The binder covers an exposed strand of a NIPSNAP protein from Pseudomonadota, along with the adjoining loop and nearby helices.

Target sequence: MYVERCTYHCLPDRLPALLDRFRNDTLRLFEKHDFRPLGFFVTEFGQNRPELVYLLAWDSLDQRMAAWQAFRADPEWTVARKKSEEDGFLVDAMSNDILIPTDFSPIR

Starting minibinder, 66 residues: STDPEEILLEDAPPEILERFKRKLKEYGLSIEDFDEIRVYESEEGYRFEAESYVKPFMAFIPLKER

A model of the two together, with the target as the first chain:
Amino acid sequence: MYVERCTYHCLPDRLPALLDRFRNDTLRLFEKHDFRPLGFFVTEFGQNRPELVYLLAWDSLDQRMAAWQAFRADPEWTVARKKSEEDGFLVDAMSNDILIPTDFSPIR
Amino acid sequence: STDPEEILLEDAPPEILERFKRKLKEYGLSIEDFDEIRVYESEEGYRFEAESYVKPFMAFIPLKER
Repeated sequence: MYVERCTYHCLPDRLPALLDRFRNDTLRLFEKHDFRPLGFFVTEFGQNRPELVYLLAWDSLDQRMAAWQAFRADPEWTVARKKSEEDGFLVDAMSNDILIPTDFSPIR
Repeated sequence: STDPEEILLEDAPPEILERFKRKLKEYGLSIEDFDEIRVYESEEGYRFEAESYVKPFMAFIPLKER
């Protein structure tokens, strides 16, 4: 199993709009495209606020690549992103890391 | 928002490209880490979407430096 840690560093005051996009659109699109989210978190205390972090499970990196390609190509995603950004761009940067659970992790 | 128009990486203004490179460096990355970099121009600035098999990256570079 691979775990992808996705980190959105939001522009100032834009985290609520990013969360609304996830709540109203992104979670449904993740389900549509067979994404397996493990959790969604905001950084409550830390140096990179405002920030959304979420974890996705994958069986293979090829599966991951295909799922993201399908997600990005979905017109419903294009519409959702455009709507979420009608008052300006939300994200300063998005980065990710590919993780492998340890043998003592509850998620393995 | 207005539909951003994709442009070639080499067509990005040099100042904008340099700011994107600096942002990559903050994350320990460089242009050479990616197989493809797409650039989208809008009224507000430039969105860079950089692809690799395992480490995609996206950043927004506003017209004016923050």

All structures and effects here come from computer prediction, not experiment. Each mutant is built on, and compared with, the best design so far, called the template.

## Positions 51 and 53

Problem: The starting binder has no reliable docking position. Is predicted binding preserved, improved or reduced by changing glutamate 51 to valine and tyrosine 53 to arginine?

Solution: Reduced. The mutant does not dock reliably either, so contacts cannot explain why.

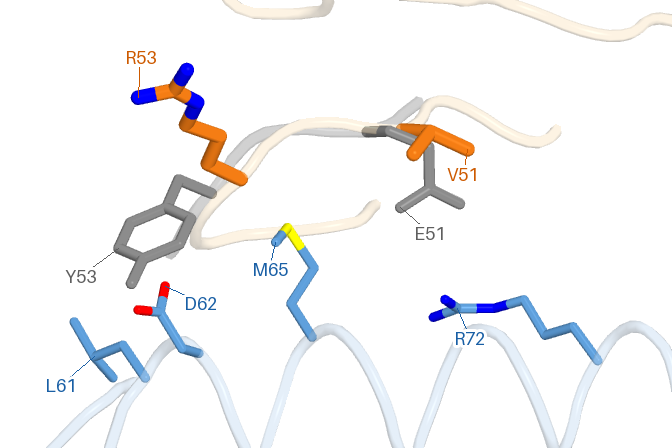
Tyrosine 53 to arginine and glutamate 51 to valine near target Leu61, Asp62, Met65 and Arg72, with old side chains gray, new ones orange and target residues blue. Each close-up shows one of several predicted models, with close polar atoms joined by dashes; the discussion ignores those that don't recur across predictions.

## Positions 53 and 58

Problem: What does changing tyrosine 53 to phenylalanine and methionine 58 to serine do to predicted affinity?

Solution: It reduces it. Again, neither design has a trustworthy pose to interpret.

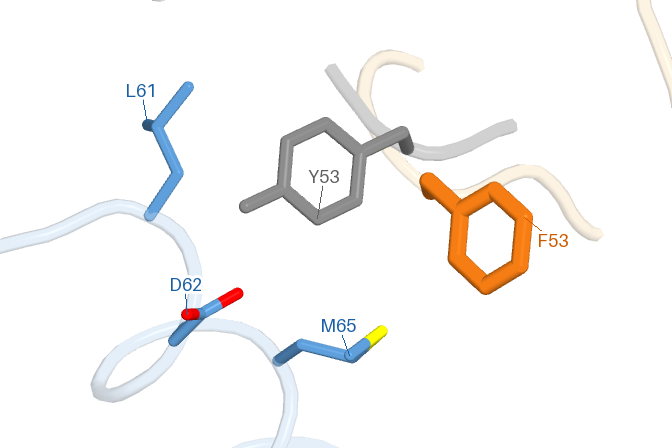
Tyrosine 53 to phenylalanine near target Leu61, Asp62 and Met65.

## Positions 4 and 54

Problem: Does changing two loop residues, proline 4 to leucine and valine 54 to leucine, improve on the still undocked template?

Solution: Yes, the predicted improvement is large, and this becomes the template. Leu4 rests against target Phe89 and Leu54 against target Leu61. Either hydrophobic contact could help settle the pose.

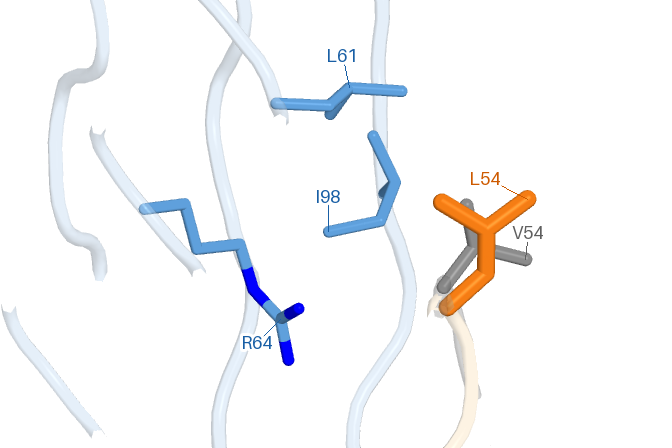
Valine 54 to leucine near target Leu61, Arg64 and Ile98.

## Position 54

Problem: Binder Leu54 touches target Leu61. How does predicted binding respond to returning leucine 54 to valine?

Solution: It is preserved, and the template stays. Valine still touches Leu61, and its backbone hydrogen-bonds to target Asn96. This points to Leu4 as the source of the previous gain.

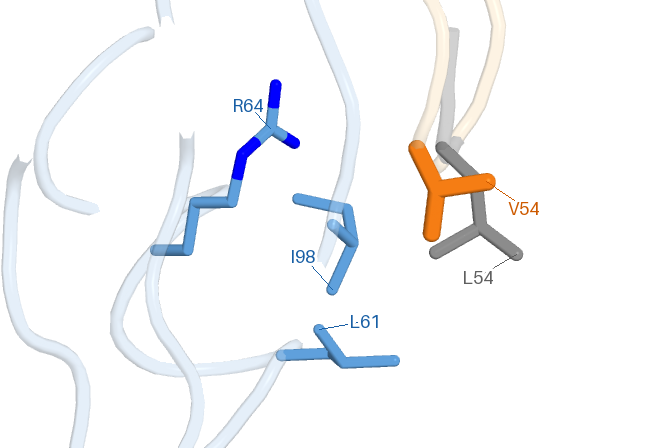
Leucine 54 to valine near target Leu61, Arg64 and Ile98.

## Positions 23 and 51

Problem: Helical Lys23 forms a salt bridge with target Asp92, while Glu51, on the binder's second strand, grazes target Arg72. What do lysine 23 to arginine and glutamate 51 to tyrosine do to expected affinity?

Solution: They reduce it sharply. Arg23 keeps the bridge and Tyr51 lies against Arg72, but binder Ser42 leaves target Phe89. The larger side chains may shift the fit.

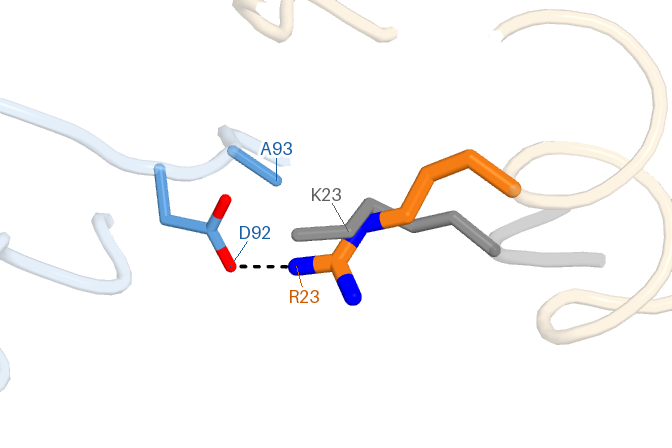
Lysine 23 to arginine near target Asp92 and Ala93.

## Positions 54 and 57

Problem: Leu54 touches target Leu61, and Phe57, on the binder's third strand, touches target Ser95. Are leucine 54 to isoleucine and phenylalanine 57 to tryptophan an improvement?

Solution: No, a big predicted step backward. Ile54 loses steady contact, while Trp57 meets target Met94 and Asn96. Binder Tyr53 loses its hydrogen bond to target Arg64, and Ser42 leaves target Phe89, suggesting a displaced binder.

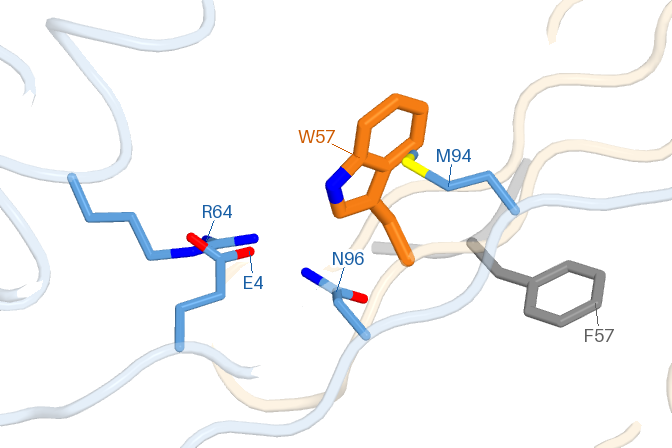
Phenylalanine 57 to tryptophan near target Glu4, Arg64, Met94 and Asn96, with the old binder overlaid on the new pose.

## Positions 60 and 66

Problem: Third-strand Phe60 touches target Phe89 and pairs its backbone with target Asp92; terminal Arg66 has no steady partner. Does predicted binding survive phenylalanine 60 to isoleucine and arginine 66 to tyrosine?

Solution: It is reduced. Ile60 keeps those contacts and Tyr66 stays free, but binder Ser42 and Arg47 leave Phe89, and Arg47 loses its bridge to target Glu85. Perhaps the ring at 60 supports this cluster.

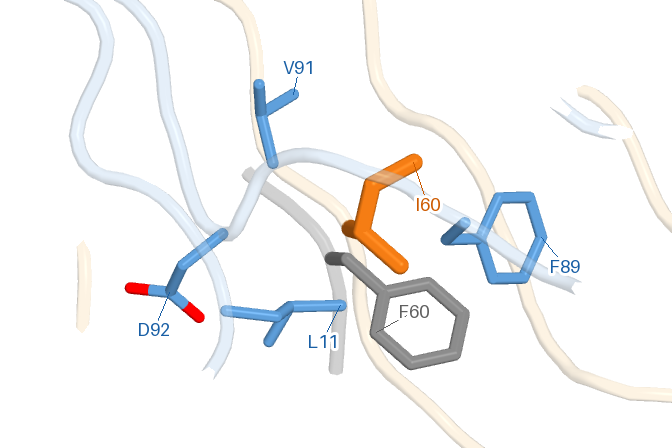
Phenylalanine 60 to isoleucine near target Leu11, Phe89, Val91 and Asp92.

## Position 4

Problem: Binder Leu4 leans on target Phe89. What does leucine 4 to alanine do to modelled affinity?

Solution: It cuts it greatly. Alanine makes no lasting contact, and binder Asp3 loses its salt bridge to target Lys82. A methyl group seems too short to anchor this end of the chain.

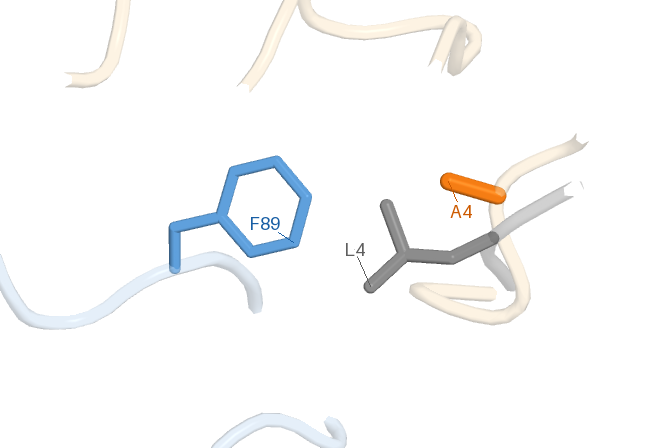
Leucine 4 to alanine beside target Phe89.

## Position 53

Problem: Binder loop residue Tyr53 nestles against target Leu61 and Met65 and hydrogen-bonds to Asp62 and Arg64. Is tyrosine 53 to arginine an improvement?

Solution: No, a predicted step backward. Of those contacts, arginine keeps only Met65. Despite the acidic Asp62 nearby, this helix appears to prefer a flat ring with a hydroxyl to a flexible positive charge.

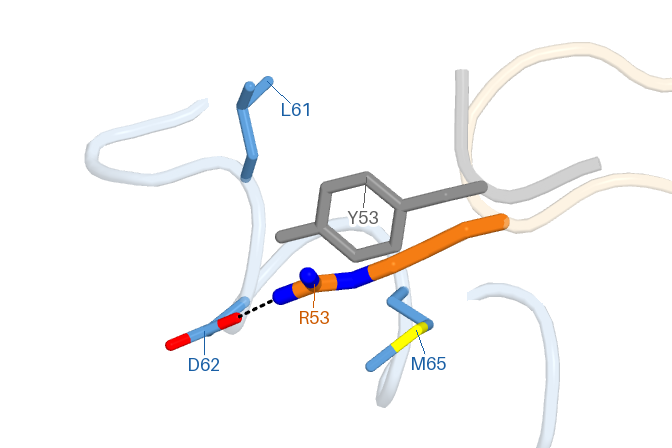
Tyrosine 53 to arginine near target Leu61, Asp62 and Met65.

## Position 60

Problem: Binder Phe60 engages target Phe89 and Asp92. Is predicted binding preserved after phenylalanine 60 to leucine?

Solution: It is greatly reduced. Leu60 loses both partners and touches target Met94 instead, as though the strand has slipped. Taken with the isoleucine mutant, this suggests that hydrophobicity alone cannot replace the ring.

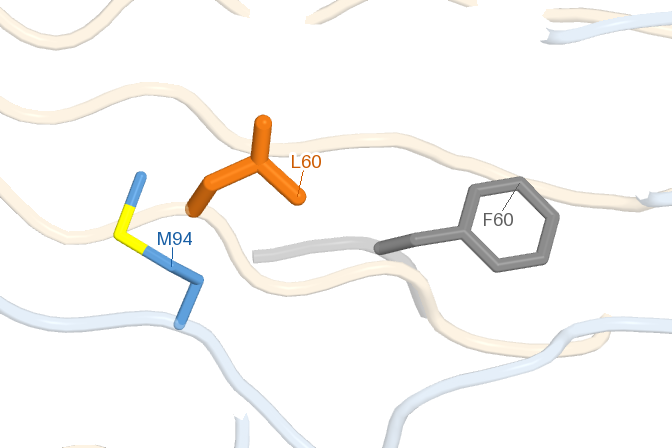
Phenylalanine 60 to leucine near target Met94, with the old binder overlaid on the new pose.

## Positions 27 and 42

Problem: Helical Tyr27 covers target Ala93 and Ser95, and first-strand Ser42 touches target Phe89. What do tyrosine 27 to phenylalanine and serine 42 to asparagine do to predicted affinity?

Solution: They lower it steeply. Phe27 keeps its partners and adds target His9, but Asn42 only brushes Phe89, and binder Thr2 loses it. Looser packing there is a plausible cause, though neither mutation is isolated.

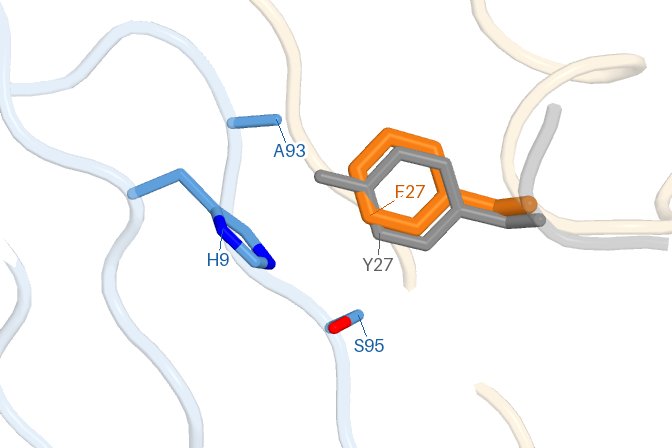
Tyrosine 27 to phenylalanine near target His9, Ala93 and Ser95.

## Positions 44 and 54

Problem: Binder loop residues Glu44 and Leu54 touch target Phe89 and Leu61, respectively. Do glutamate 44 to leucine and leucine 54 to valine beat the template?

Solution: Yes, a predicted improvement, and both are carried forward. Leu44 sits against Phe89, while Val54 trades Leu61 for a backbone hydrogen bond to target Asn96. Valine alone was neutral, so the gain probably comes from giving Phe89 a greasy neighbor in place of a charged one.

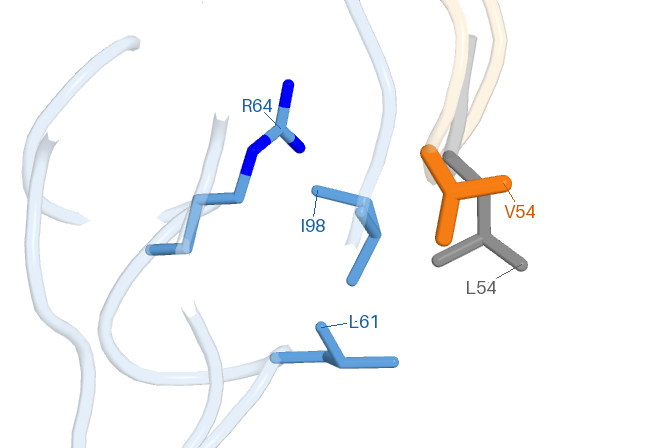
Leucine 54 to valine near target Leu61, Arg64 and Ile98.

## Positions 51 and 58

Problem: Binder Glu51 now bridges to target Arg72. Third-strand Met58 touches target Val91 and Met94, pairing backbones with the latter. How does predicted binding fare with glutamate 51 to tryptophan and methionine 58 to phenylalanine?

Solution: It is much reduced. Trp51 lies against target Trp68 and Arg72 without the bridge, and Phe58 loses Val91 and the backbone pairing. The added bulk may pry the strands apart.

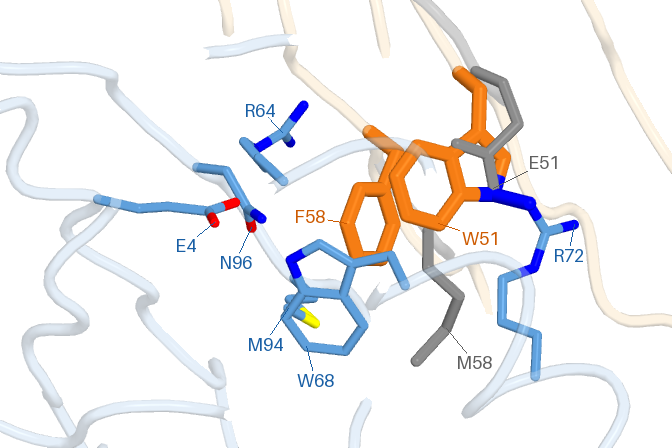
Methionine 58 to phenylalanine and glutamate 51 to tryptophan near target Glu4, Arg64, Trp68, Arg72, Met94 and Asn96, with the old binder overlaid on the new pose.

## Position 56

Problem: Pro56, on the binder's third strand, touches target Asn96. What does proline 56 to isoleucine do to expected affinity?

Solution: It raises it greatly, giving a new template. Ile56 contacts target Met94 as well as Asn96, and its backbone hydrogen-bonds to Asn96. Isoleucine favors strands and has the backbone NH that proline lacks, which likely outweighs binder Arg38 drawing near the similarly charged target Arg72.

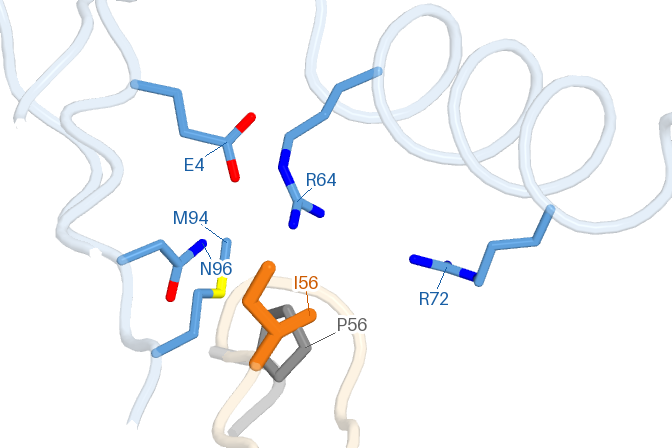
Proline 56 to isoleucine near target Glu4, Arg64, Arg72, Met94 and Asn96.

## Position 58

Problem: Binder Met58 spans target Val91 and Met94. Is methionine 58 to isoleucine an improvement?

Solution: No, predicted binding slips. Ile58 holds Met94 and the backbone pairing but misses Val91, and binder Arg47 leaves target Arg81 and Phe89. Methionine's flexible reach seems to fit better than a branch or ring.

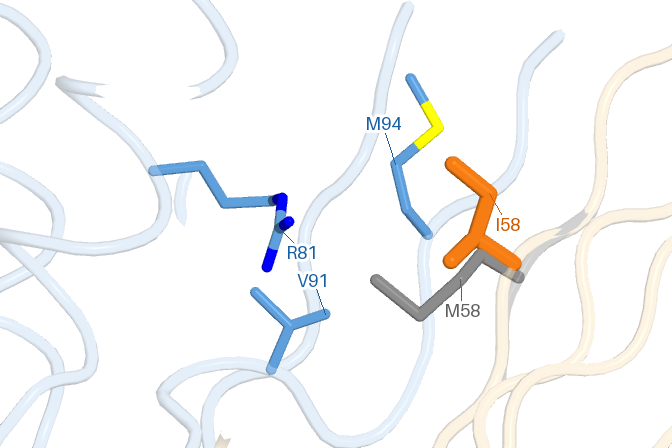
Methionine 58 to isoleucine near target Arg81, Val91 and Met94.

## Positions 23 and 59

Problem: Binder Lys23 bridges to target Asp92, and third-strand Ala59 skims Asp92 and Ala93. Is predicted binding preserved with lysine 23 to phenylalanine and alanine 59 to glutamate?

Solution: It is reduced. Phe23 finds no steady partner, Glu59 still only skims the surface, and binder Tyr27 loses Ala93. Removing a positive charge and adding a negative one probably both suit Asp92 poorly.

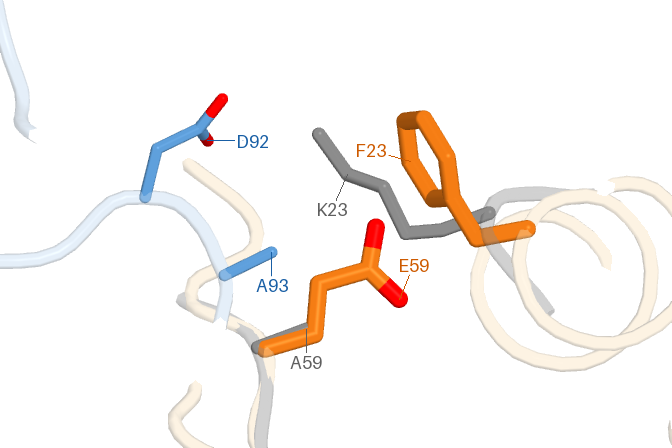
Alanine 59 to glutamate and lysine 23 to phenylalanine near target Asp92 and Ala93.

## Positions 51 and 55

Problem: Binder Glu51 bridges to target Arg72, while loop residue Lys55 bridges to target Asp97 and hydrogen-bonds to Asn96. What do glutamate 51 to glutamine and lysine 55 to glutamate do to predicted affinity?

Solution: They leave it about the same, so the template stays. Gln51 hydrogen-bonds to Arg72, Glu55 hardly meets Asn96, and binder Arg38 moves away from Arg72. The lost bridges may matter little, or the eased repulsion may compensate.

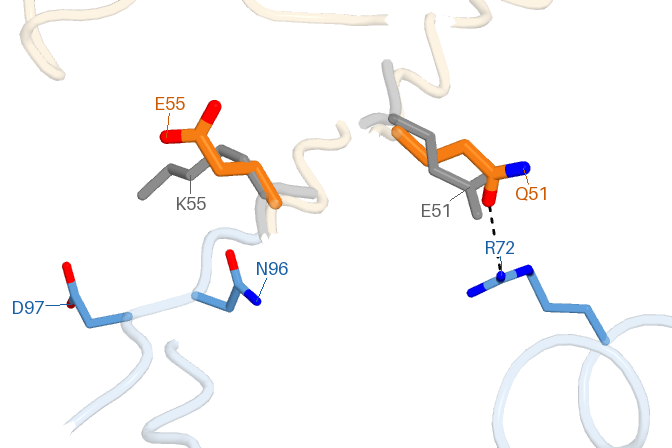
Lysine 55 to glutamate and glutamate 51 to glutamine near target Arg72, Asn96 and Asp97.

## What the target wants

The best design carries Leu4, Leu44 and Ile56, with Val54 restored. It has a confidently modelled interface and is predicted to bind far better than the start.

Final sequence: STDLEEILLEDAPPEILERFKRKLKEYGLSIEDFDEIRVYESELGYRFEAESYVKIFMAFIPLKER

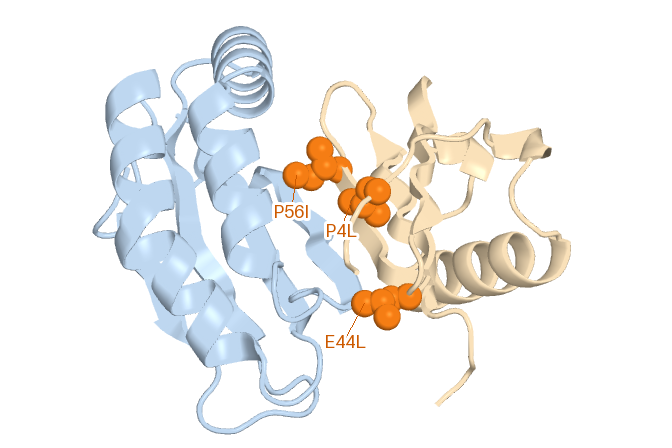
The final complex, with the target pale blue, the binder pale orange and side chains that differ from the start as orange spheres.

The predictions favor a binder strand that pairs with target Asp92 through Asn96, using isoleucine rather than proline at 56, flexible methionine at 58 and aromatic phenylalanine at 60. They favor hydrophobic cover for target Phe89 from binder Leu4, Leu44 and Phe60, and tyrosine at 53 against the target helix bearing Leu61 and Met65.

Binder position 54 accepts valine or leucine, and the salt bridges from 51 and 55 look negotiable. The predictions argue against shrinking Leu4 or replacing Tyr53, Met58 or Phe60 with the residues tried. Paired mutations also counsel caution, less firmly, about bulky rings at 51 and 57, asparagine at 42, and making the binder more negative beside target Asp92.